# Single mutations in an antibody Fv designed against CcmA

Target, the bacterial cell shape determination protein CcmA: MKNQKKYRTDIVNTVVGEDTSVKGMIHSQRSIRIEGTFEGEINSQGEVYIGQNSKVKASLFGKHITVAGEVIGNIEAVKSLHILKTGKVFGDIAGDQLNIEEGGIYKGKVNMDIISSKNAYEGEFQLKTS

Starting Fv, heavy (HC) and light (LC) variable domains: VH: QVQLQESGPGLVKPSETLSLTCTVSGFSVFVRRWHWVRQAPGKGLEWLGVIKGPDTTKYNTPFTSRLTISVDTSKNQFSLKLSSVTAADTAVYYCARSGMSYISHWGQGTLVTVSS VL: EIVLTQSPDFQSVTPKEKVTITCRASQSISDNLHWYQQKPDQSPKLLIKHASTLESGIPSRFSGSGSGTDFTLTINSLEAEDAATYYCQQYRRGPLTFGQGTKLEIK

In silico complex, binder last:
Amino acid sequence: MKNQKKYRTDIVNTVVGEDTSVKGMIHSQRSIRIEGTFEGEINSQGEVYIGQNSKVKASLFGKHITVAGEVIGNIEAVKSLHILKTGKVFGDIAGDQLNIEEGGIYKGKVNMDIISSKNAYEGEFQLKTS
Amino acid sequence: QVQLQESGPGLVKPSETLSLTCTVSGFSVFVRRWHWVRQAPGKGLEWLGVIKGPDTTKYNTPFTSRLTISVDTSKNQFSLKLSSVTAADTAVYYCARSGMSYISHWGQGTLVTVSS
Amino acid sequence: EIVLTQSPDFQSVTPKEKVTITCRASQSISDNLHWYQQKPDQSPKLLIKHASTLESGIPSRFSGSGSGTDFTLTINSLEAEDAATYYCQQYRRGPLTFGQGTKLEIK
């Protein structure tokens, strides 16, 4: 009996390199790394990494999202969003955990995506600046 | 080119389980948010619940004990099961896709009648 | 739960008139208020997102305004094909909720 996934979502299978500009939609079952310029949508079942020198104007969806560069657009992380000290995010965000390192910049609204049965759901998403 | 299509029995007996499937084409069901919304004849829209990823679900409060939403990534489908149905569950059922705020895509809807 | 209350429930209107539909939220939802049009026997169709942003392909006679708790959908110079039921919707906080609907009919 097999109880492993068909593929590992933590493997990076898509890289937009520096000096590269892409417009469009990326849809990947694995992890995505953006080091260049991107406009559109990024949809991953795994991790999304936005590199320090990147400029991204896009909506992002992923399990774990790490931002070291600039993102203009909405970000939905199923589990965690981590904005590093060089990261800049302008838009609305959602996720189970949010961590913003000292020096990271975030401007926008945190959207709560929870069916409220009790008031605990409004506190599920935590904002951190460490 | 994202398309959603509901399928399932149009007639369900009282006390049984209503089961519907939404087939998604042009987009992976494993990303973004996938909803079930219903509309009783002559009535307004009622949100039932949502799934994102493989297992993160939220259900509207009246349905938490009866409703299950699940995803099948191999068929690119998501499904609704509503147990212990009554005539009050007669409605057109829609599947739908959203991001974080608004519903961007709707299925055509399928009428389910709960009757003996 | 955030309750959305629309007004009016029903309005009989004459072509070329200006029509205003309101939606009031039970607590502030910023601009997270969206409008849908549903014609008979059809699925809802997105008209306006984030209170005032017109969806691509929607005629410019439709507009939206508001923020916080009070929102308005306006149809300038109503056309016959605008006879439909209109719903507001929020997802600023779960559960996702709709207003009860406003039905517009042509006199």

The site lies mainly on strands of CcmA and adjoining loops. In the starting complex, CDR-H1 meets target His27, Asn43, Gln45, Ser59 and Phe61, and CDR-H3 reaches the surface around Ile93. Basic HC residues pair with target Glu76 and Asp113, while the LC contacts Lys109, Val110 and Asp113.

Binder residues are labeled HC or LC, and unlabeled residues belong to CcmA. Numbering is sequential along each chain and follows no antibody scheme. All structures and effects on binding described here are computational predictions, with none measured in a laboratory. Each mutant is made from, and compared with, the template, meaning the best design up to that point.

## Proline in place of HC Ser28

Carrying proline in place of HC Ser28, the Fv is predicted to bind more strongly than the starting design. This CDR-H1 serine both lies against His27 and hydrogen bonds to it, whereas proline keeps only the packing. The contacts alone do not explain the gain, but proline restricts the backbone and may hold the loop in a shape that suits the site. This mutant becomes the template.

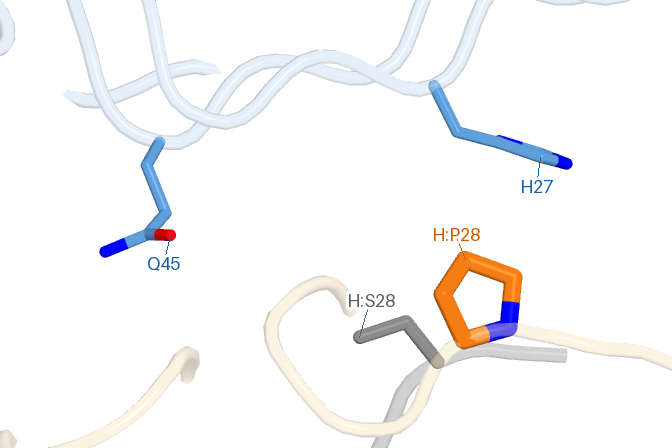
Proline (new side chain, orange) in place of HC Ser28 (old side chain, gray), with target His27 and Gln45 in blue. Dashes in these pictures mark polar contacts in a single prediction; the discussion ignores those that don't recur across predictions.

## Arginine in place of HC Pro28

If arginine replaces HC Pro28, binding is expected to fall sharply. Proline rests against His27, but the arginine mutant cannot be placed reliably on CcmA, so its contacts are unknown. A long, flexible, charged side chain may lose both the compact fit and the backbone restraint. The template keeps proline.

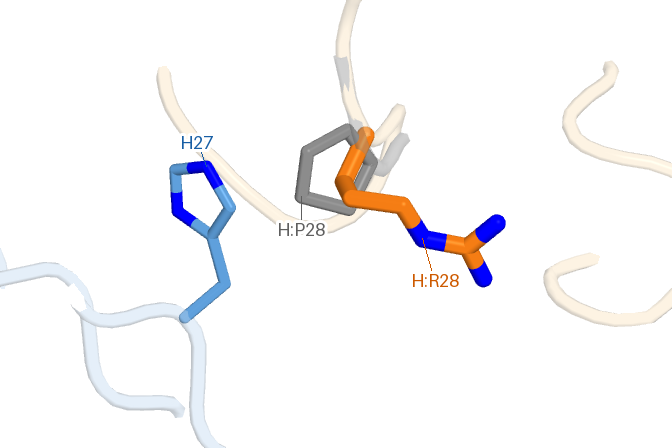
Arginine in place of HC Pro28, laid onto the template's pose, with target His27.

## Arginine in place of HC Met100

When arginine is modeled in place of HC Met100, the complex is greatly destabilized. This CDR-H3 methionine fits against Asn74, Glu76, Asp92, Ile93 and Ala94, and the mutant has no dependable binding geometry. Although the nearby acids might seem to invite a positive charge, the patch probably needs a nonpolar side chain that can pack closely. Methionine stays.

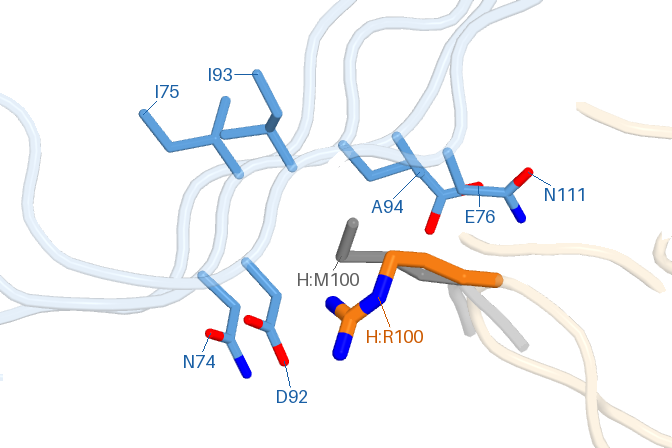
Arginine in place of HC Met100, with target residues including Asn74, Glu76, Asp92 and Ile93.

## Asparagine in place of HC Met100

For the Fv in complex with CcmA, asparagine in place of HC Met100 is predicted to be a strongly affinity-reducing change. Again the bound arrangement is uncertain. Asparagine is neutral, but it is shorter and more polar than methionine and probably cannot reproduce the packing around Ile93 and Ala94. Taken with the arginine result, this suggests that reach and hydrophobic character matter here. The template is unchanged.

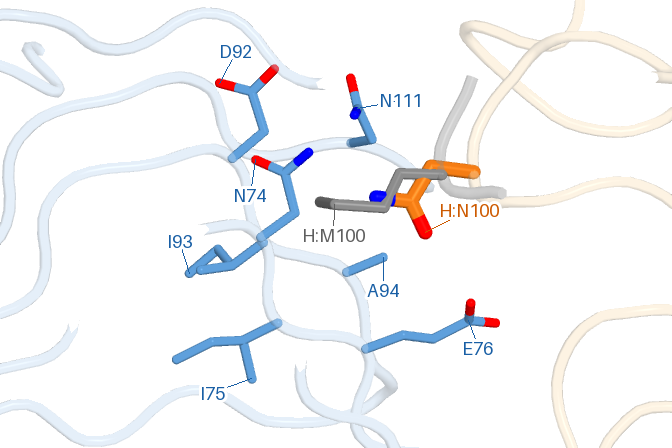
Asparagine in place of HC Met100, with target residues including Asn74, Glu76, Ile93 and Ala94.

## Aspartate in place of HC Phe30

With aspartate in place of HC Phe30, the Fv is predicted to be a stronger binder than the template. In the template, this CDR-H1 ring lies across target His27, Ser28, Gln29 and Gln45. Aspartate only grazes Gln45, and the Fv shifts on the target. HC Val2 gains packing with Met25, HC Phe27 reaches Asn43, and HC Val31 moves from Asn43 to Gln45. Meanwhile, HC Thr56 leaves Val78 and LC Asp31 loses its salt bridge to Lys109.

A small polar residue may suit this polar patch better than a bulky ring, although the benefit could also come from the repositioning. The mutation is carried forward.

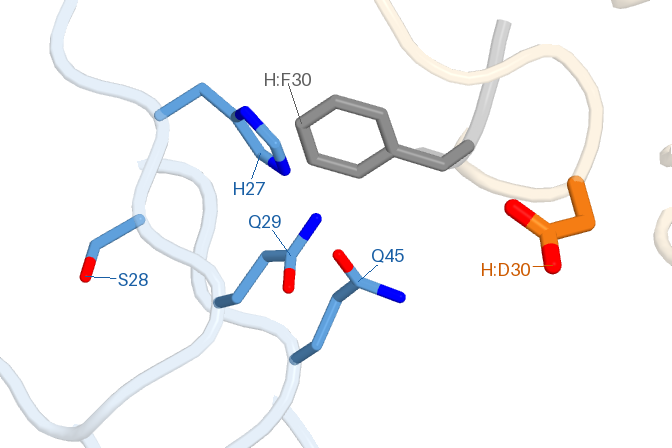
Aspartate in place of HC Phe30, with target His27, Ser28, Gln29 and Gln45.

## Asparagine in place of HC Phe27

If asparagine takes the place of HC Phe27, predicted binding drops steeply. The CDR-H1 phenylalanine spans Met25, His27 and Asn43, whereas asparagine reaches only His27. As the Fv moves, HC Asp30 gains a hydrogen bond to Gln45 and HC Arg32 another to the Ile42 backbone. HC Val31 returns from Gln45 to Asn43, and LC Arg92 no longer sits close to the like charge of Lys109. These adjustments apparently cannot make up for the broad aromatic surface, and phenylalanine is retained.

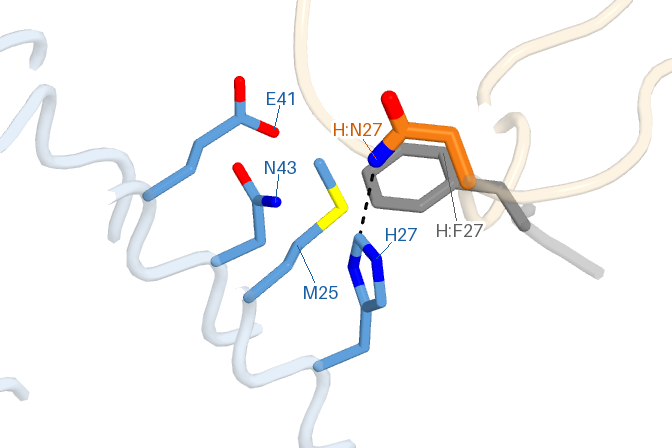
Asparagine in place of HC Phe27, with target Met25, His27, Glu41 and Asn43.

## Arginine in place of LC Ser30

When arginine is modeled in place of LC Ser30, the stability of the complex is essentially unaffected. The CDR-L1 serine makes marginal contact with Glu124, and arginine forms a salt bridge with it. An ion pair at the edge of an interface competes with water, which may explain why this one adds little. The mutation is not adopted.

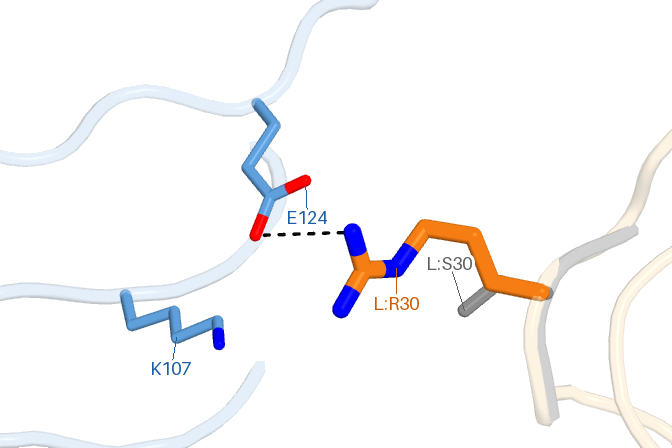
Arginine in place of LC Ser30, with target Lys107 and Glu124.

## Asparagine in place of LC Ser30

Asparagine in place of LC Ser30 is computed to be a roughly affinity-neutral change. The faint contact with Glu124 disappears, while HC Arg33 gains packing against Ile114. Serine, arginine and asparagine all fare alike, suggesting that this position contributes little. The template keeps serine.

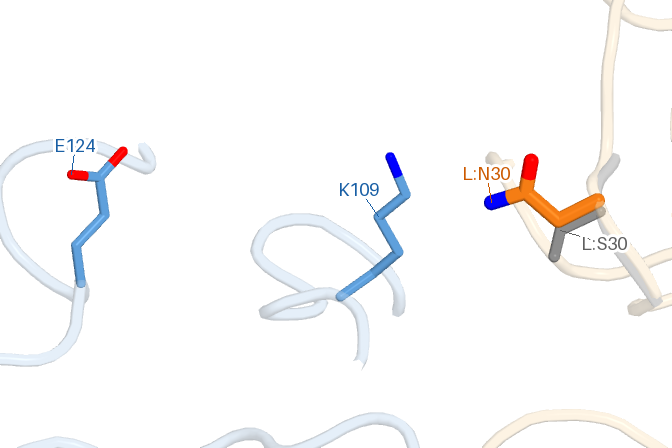
Asparagine in place of LC Ser30, with target Lys109 and Glu124.

## Leucine in place of HC Ile51

Carrying leucine in place of HC Ile51, the Fv is expected to bind about as well as the template. Neither side chain at this CDR-H2 position contacts CcmA consistently, yet the Fv changes position. HC Asp30 hydrogen bonds to His27 and Gln45 and packs against the latter. Packing is lost between HC Val2 and Met25, HC Phe27 and Asn43, and HC Val31 and Gln45. The gains and losses may simply cancel, and isoleucine stays.

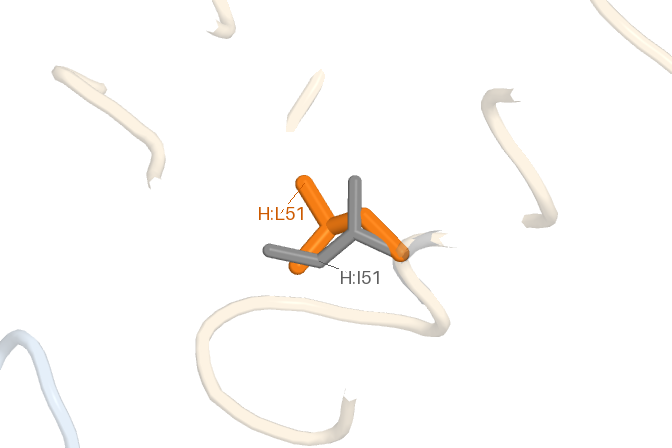
Leucine in place of HC Ile51, with the template laid onto the mutant's pose and no target residue near enough to draw.

## Glutamine in place of HC Arg32

If glutamine is put in place of HC Arg32, binding is predicted to weaken greatly. This CDR-H1 arginine lies against Glu41 and Phe61, forms a salt bridge with Glu41, and hydrogen bonds to Asn43 and to both the side chain and backbone of Ser59. No well-defined complex emerges for the mutant. Glutamine can form hydrogen bonds, but it lacks the charge and length that probably hold this network together. Arginine is kept.

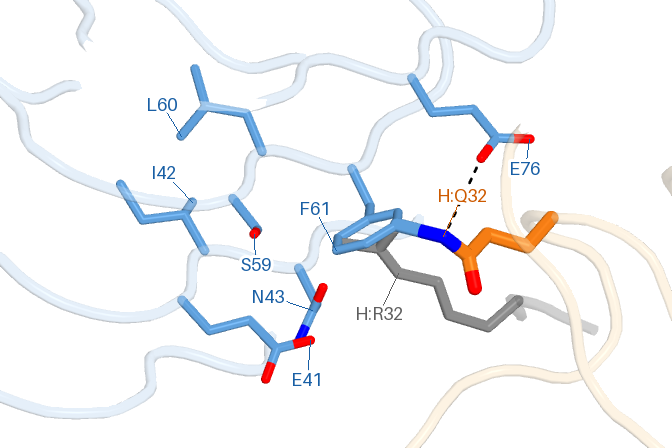
Glutamine in place of HC Arg32, with target residues including Glu41, Asn43, Ser59 and Phe61.

## Glutamate in place of HC Phe27

Modeling glutamate in place of HC Phe27 severely destabilizes the complex. The ring that covers Met25, His27 and Asn43 is removed, and the mutant's placement is too uncertain to interpret. As with asparagine, lost aromatic packing is the likely cause, and here repulsion from nearby Glu41 may add to it. The template stands.

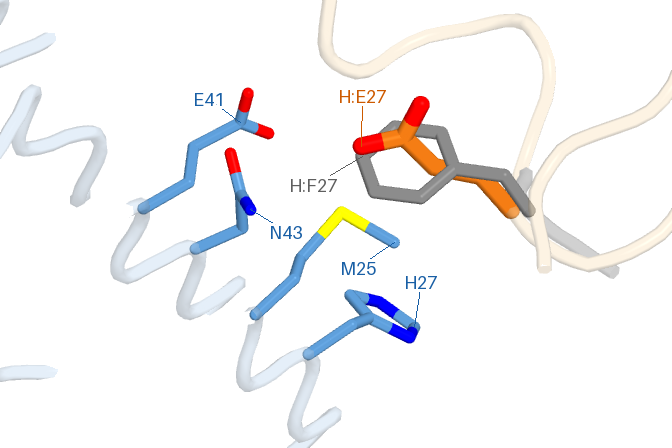
Glutamate in place of HC Phe27, laid onto the template's pose, with target Met25, His27, Glu41 and Asn43.

## Asparagine in place of HC Arg97

For the bound Fv, asparagine in place of HC Arg97 brings a large reduction in predicted affinity. This CDR-H3 arginine forms a salt bridge with Glu41, which a short, neutral amide cannot replace, and the mutant finds no convincing position on the target. The ion pair may be important, though the arginine could also support the shape of the loop. It remains in the template.

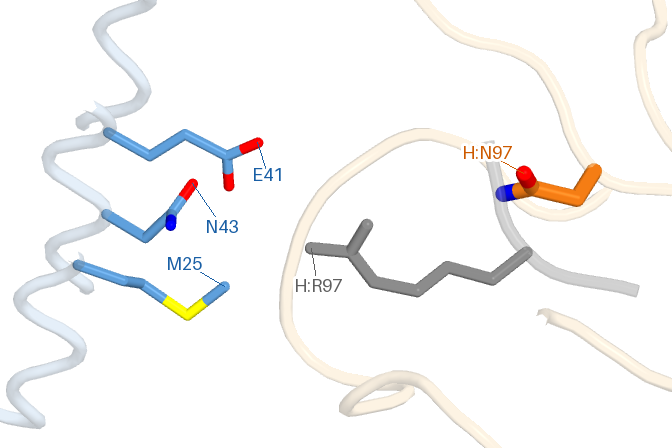
Asparagine in place of HC Arg97, with target Met25, Glu41 and Asn43.

## Asparagine in place of HC Lys58

Carrying asparagine in place of HC Lys58, the Fv is predicted to be a much stronger binder. In the template, this CDR-H2 lysine has no persistent contact with CcmA, and asparagine only brushes Asp113, Ile114 and Ile115. The Fv shifts, and HC Asp30 gains hydrogen bonds to His27, Gln29 and Gln45. HC Val2 parts from Met25, HC Phe27 from Asn43, and HC Val31 from Gln45.

The effect is probably indirect. However, leucine in place of HC Ile51 gives a similar exchange of contacts with no predicted benefit, so these changes do not fully explain the gain. This mutant becomes the template.

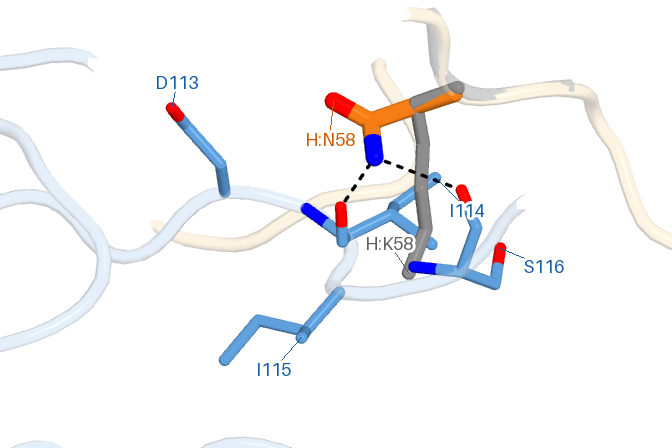
Asparagine in place of HC Lys58, with the template laid onto the mutant's pose, beside target Asp113, Ile114, Ile115 and Ser116.

## Serine in place of HC Pro28

If serine is restored in place of HC Pro28, binding is expected to decline steeply. Proline still rests on His27 in the template, whereas the serine mutant has no trustworthy bound structure. The loss exceeds the earlier gain from proline, which suggests that the current design depends more on a restrained CDR-H1. Proline is retained.

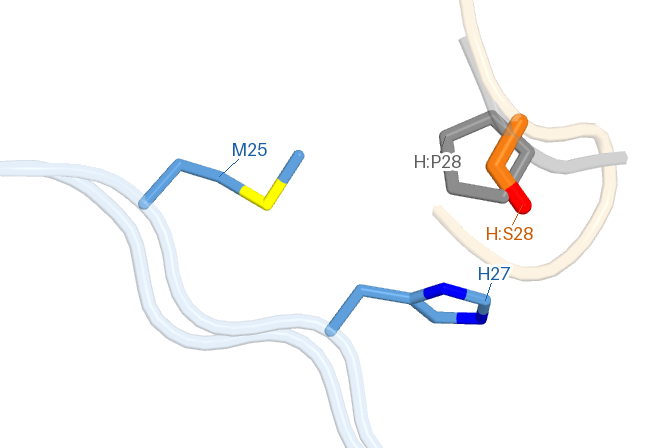
Serine in place of HC Pro28, laid onto the template's pose, with target Met25 and His27.

## The resulting design

The best design in the series carries proline in place of HC Ser28, aspartate in place of HC Phe30 and asparagine in place of HC Lys58. It is predicted to bind far better than the starting Fv, and its interface is modeled with confidence.

Final Fv: VH: QVQLQESGPGLVKPSETLSLTCTVSGFPVDVRRWHWVRQAPGKGLEWLGVIKGPDTTNYNTPFTSRLTISVDTSKNQFSLKLSSVTAADTAVYYCARSGMSYISHWGQGTLVTVSS VL: EIVLTQSPDFQSVTPKEKVTITCRASQSISDNLHWYQQKPDQSPKLLIKHASTLESGIPSRFSGSGSGTDFTLTINSLEAEDAATYYCQQYRRGPLTFGQGTKLEIK

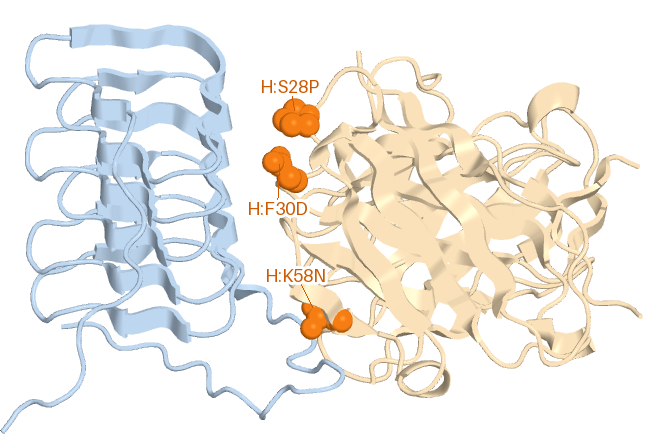
The whole final complex, with CcmA in pale blue, the Fv in pale orange and side chains that differ from the start as orange spheres.

## What CcmA wants from a binder

The predictions favor an interface anchored by CDR-H1 and CDR-H3. For packing, they favor the aromatic ring of HC Phe27, which lies against Glu41 in the final complex, and the flexible, nonpolar HC Met100 beside Ile93 and Ala94. They also favor long, basic side chains at HC positions 32 and 97. Both arginines pair with Glu41 in an intermediate template, and in the final complex HC Arg32 pairs with Glu76 while hydrogen bonding to Asn43 and Ser59.

Near His27, Gln29 and Gln45, the preferred residues are a rigid proline at HC position 28 and a small, polar aspartate at HC position 30. Asparagine is favored over lysine at HC position 58 despite making little contact. The salt bridges from HC Arg33 and HC Lys52 to Asp113, and the LC contacts from Lys109 to Met112, also form part of the modeled interface but are not tested by mutation.

The substitutions tried at LC Ser30 and HC Ile51 make little predicted difference, even when they add a salt bridge or hydrogen bonds. The predictions argue against polar or charged replacements for HC Phe27 or HC Met100, neutral amides in place of HC Arg32 or HC Arg97, and more flexible residues in place of HC Pro28.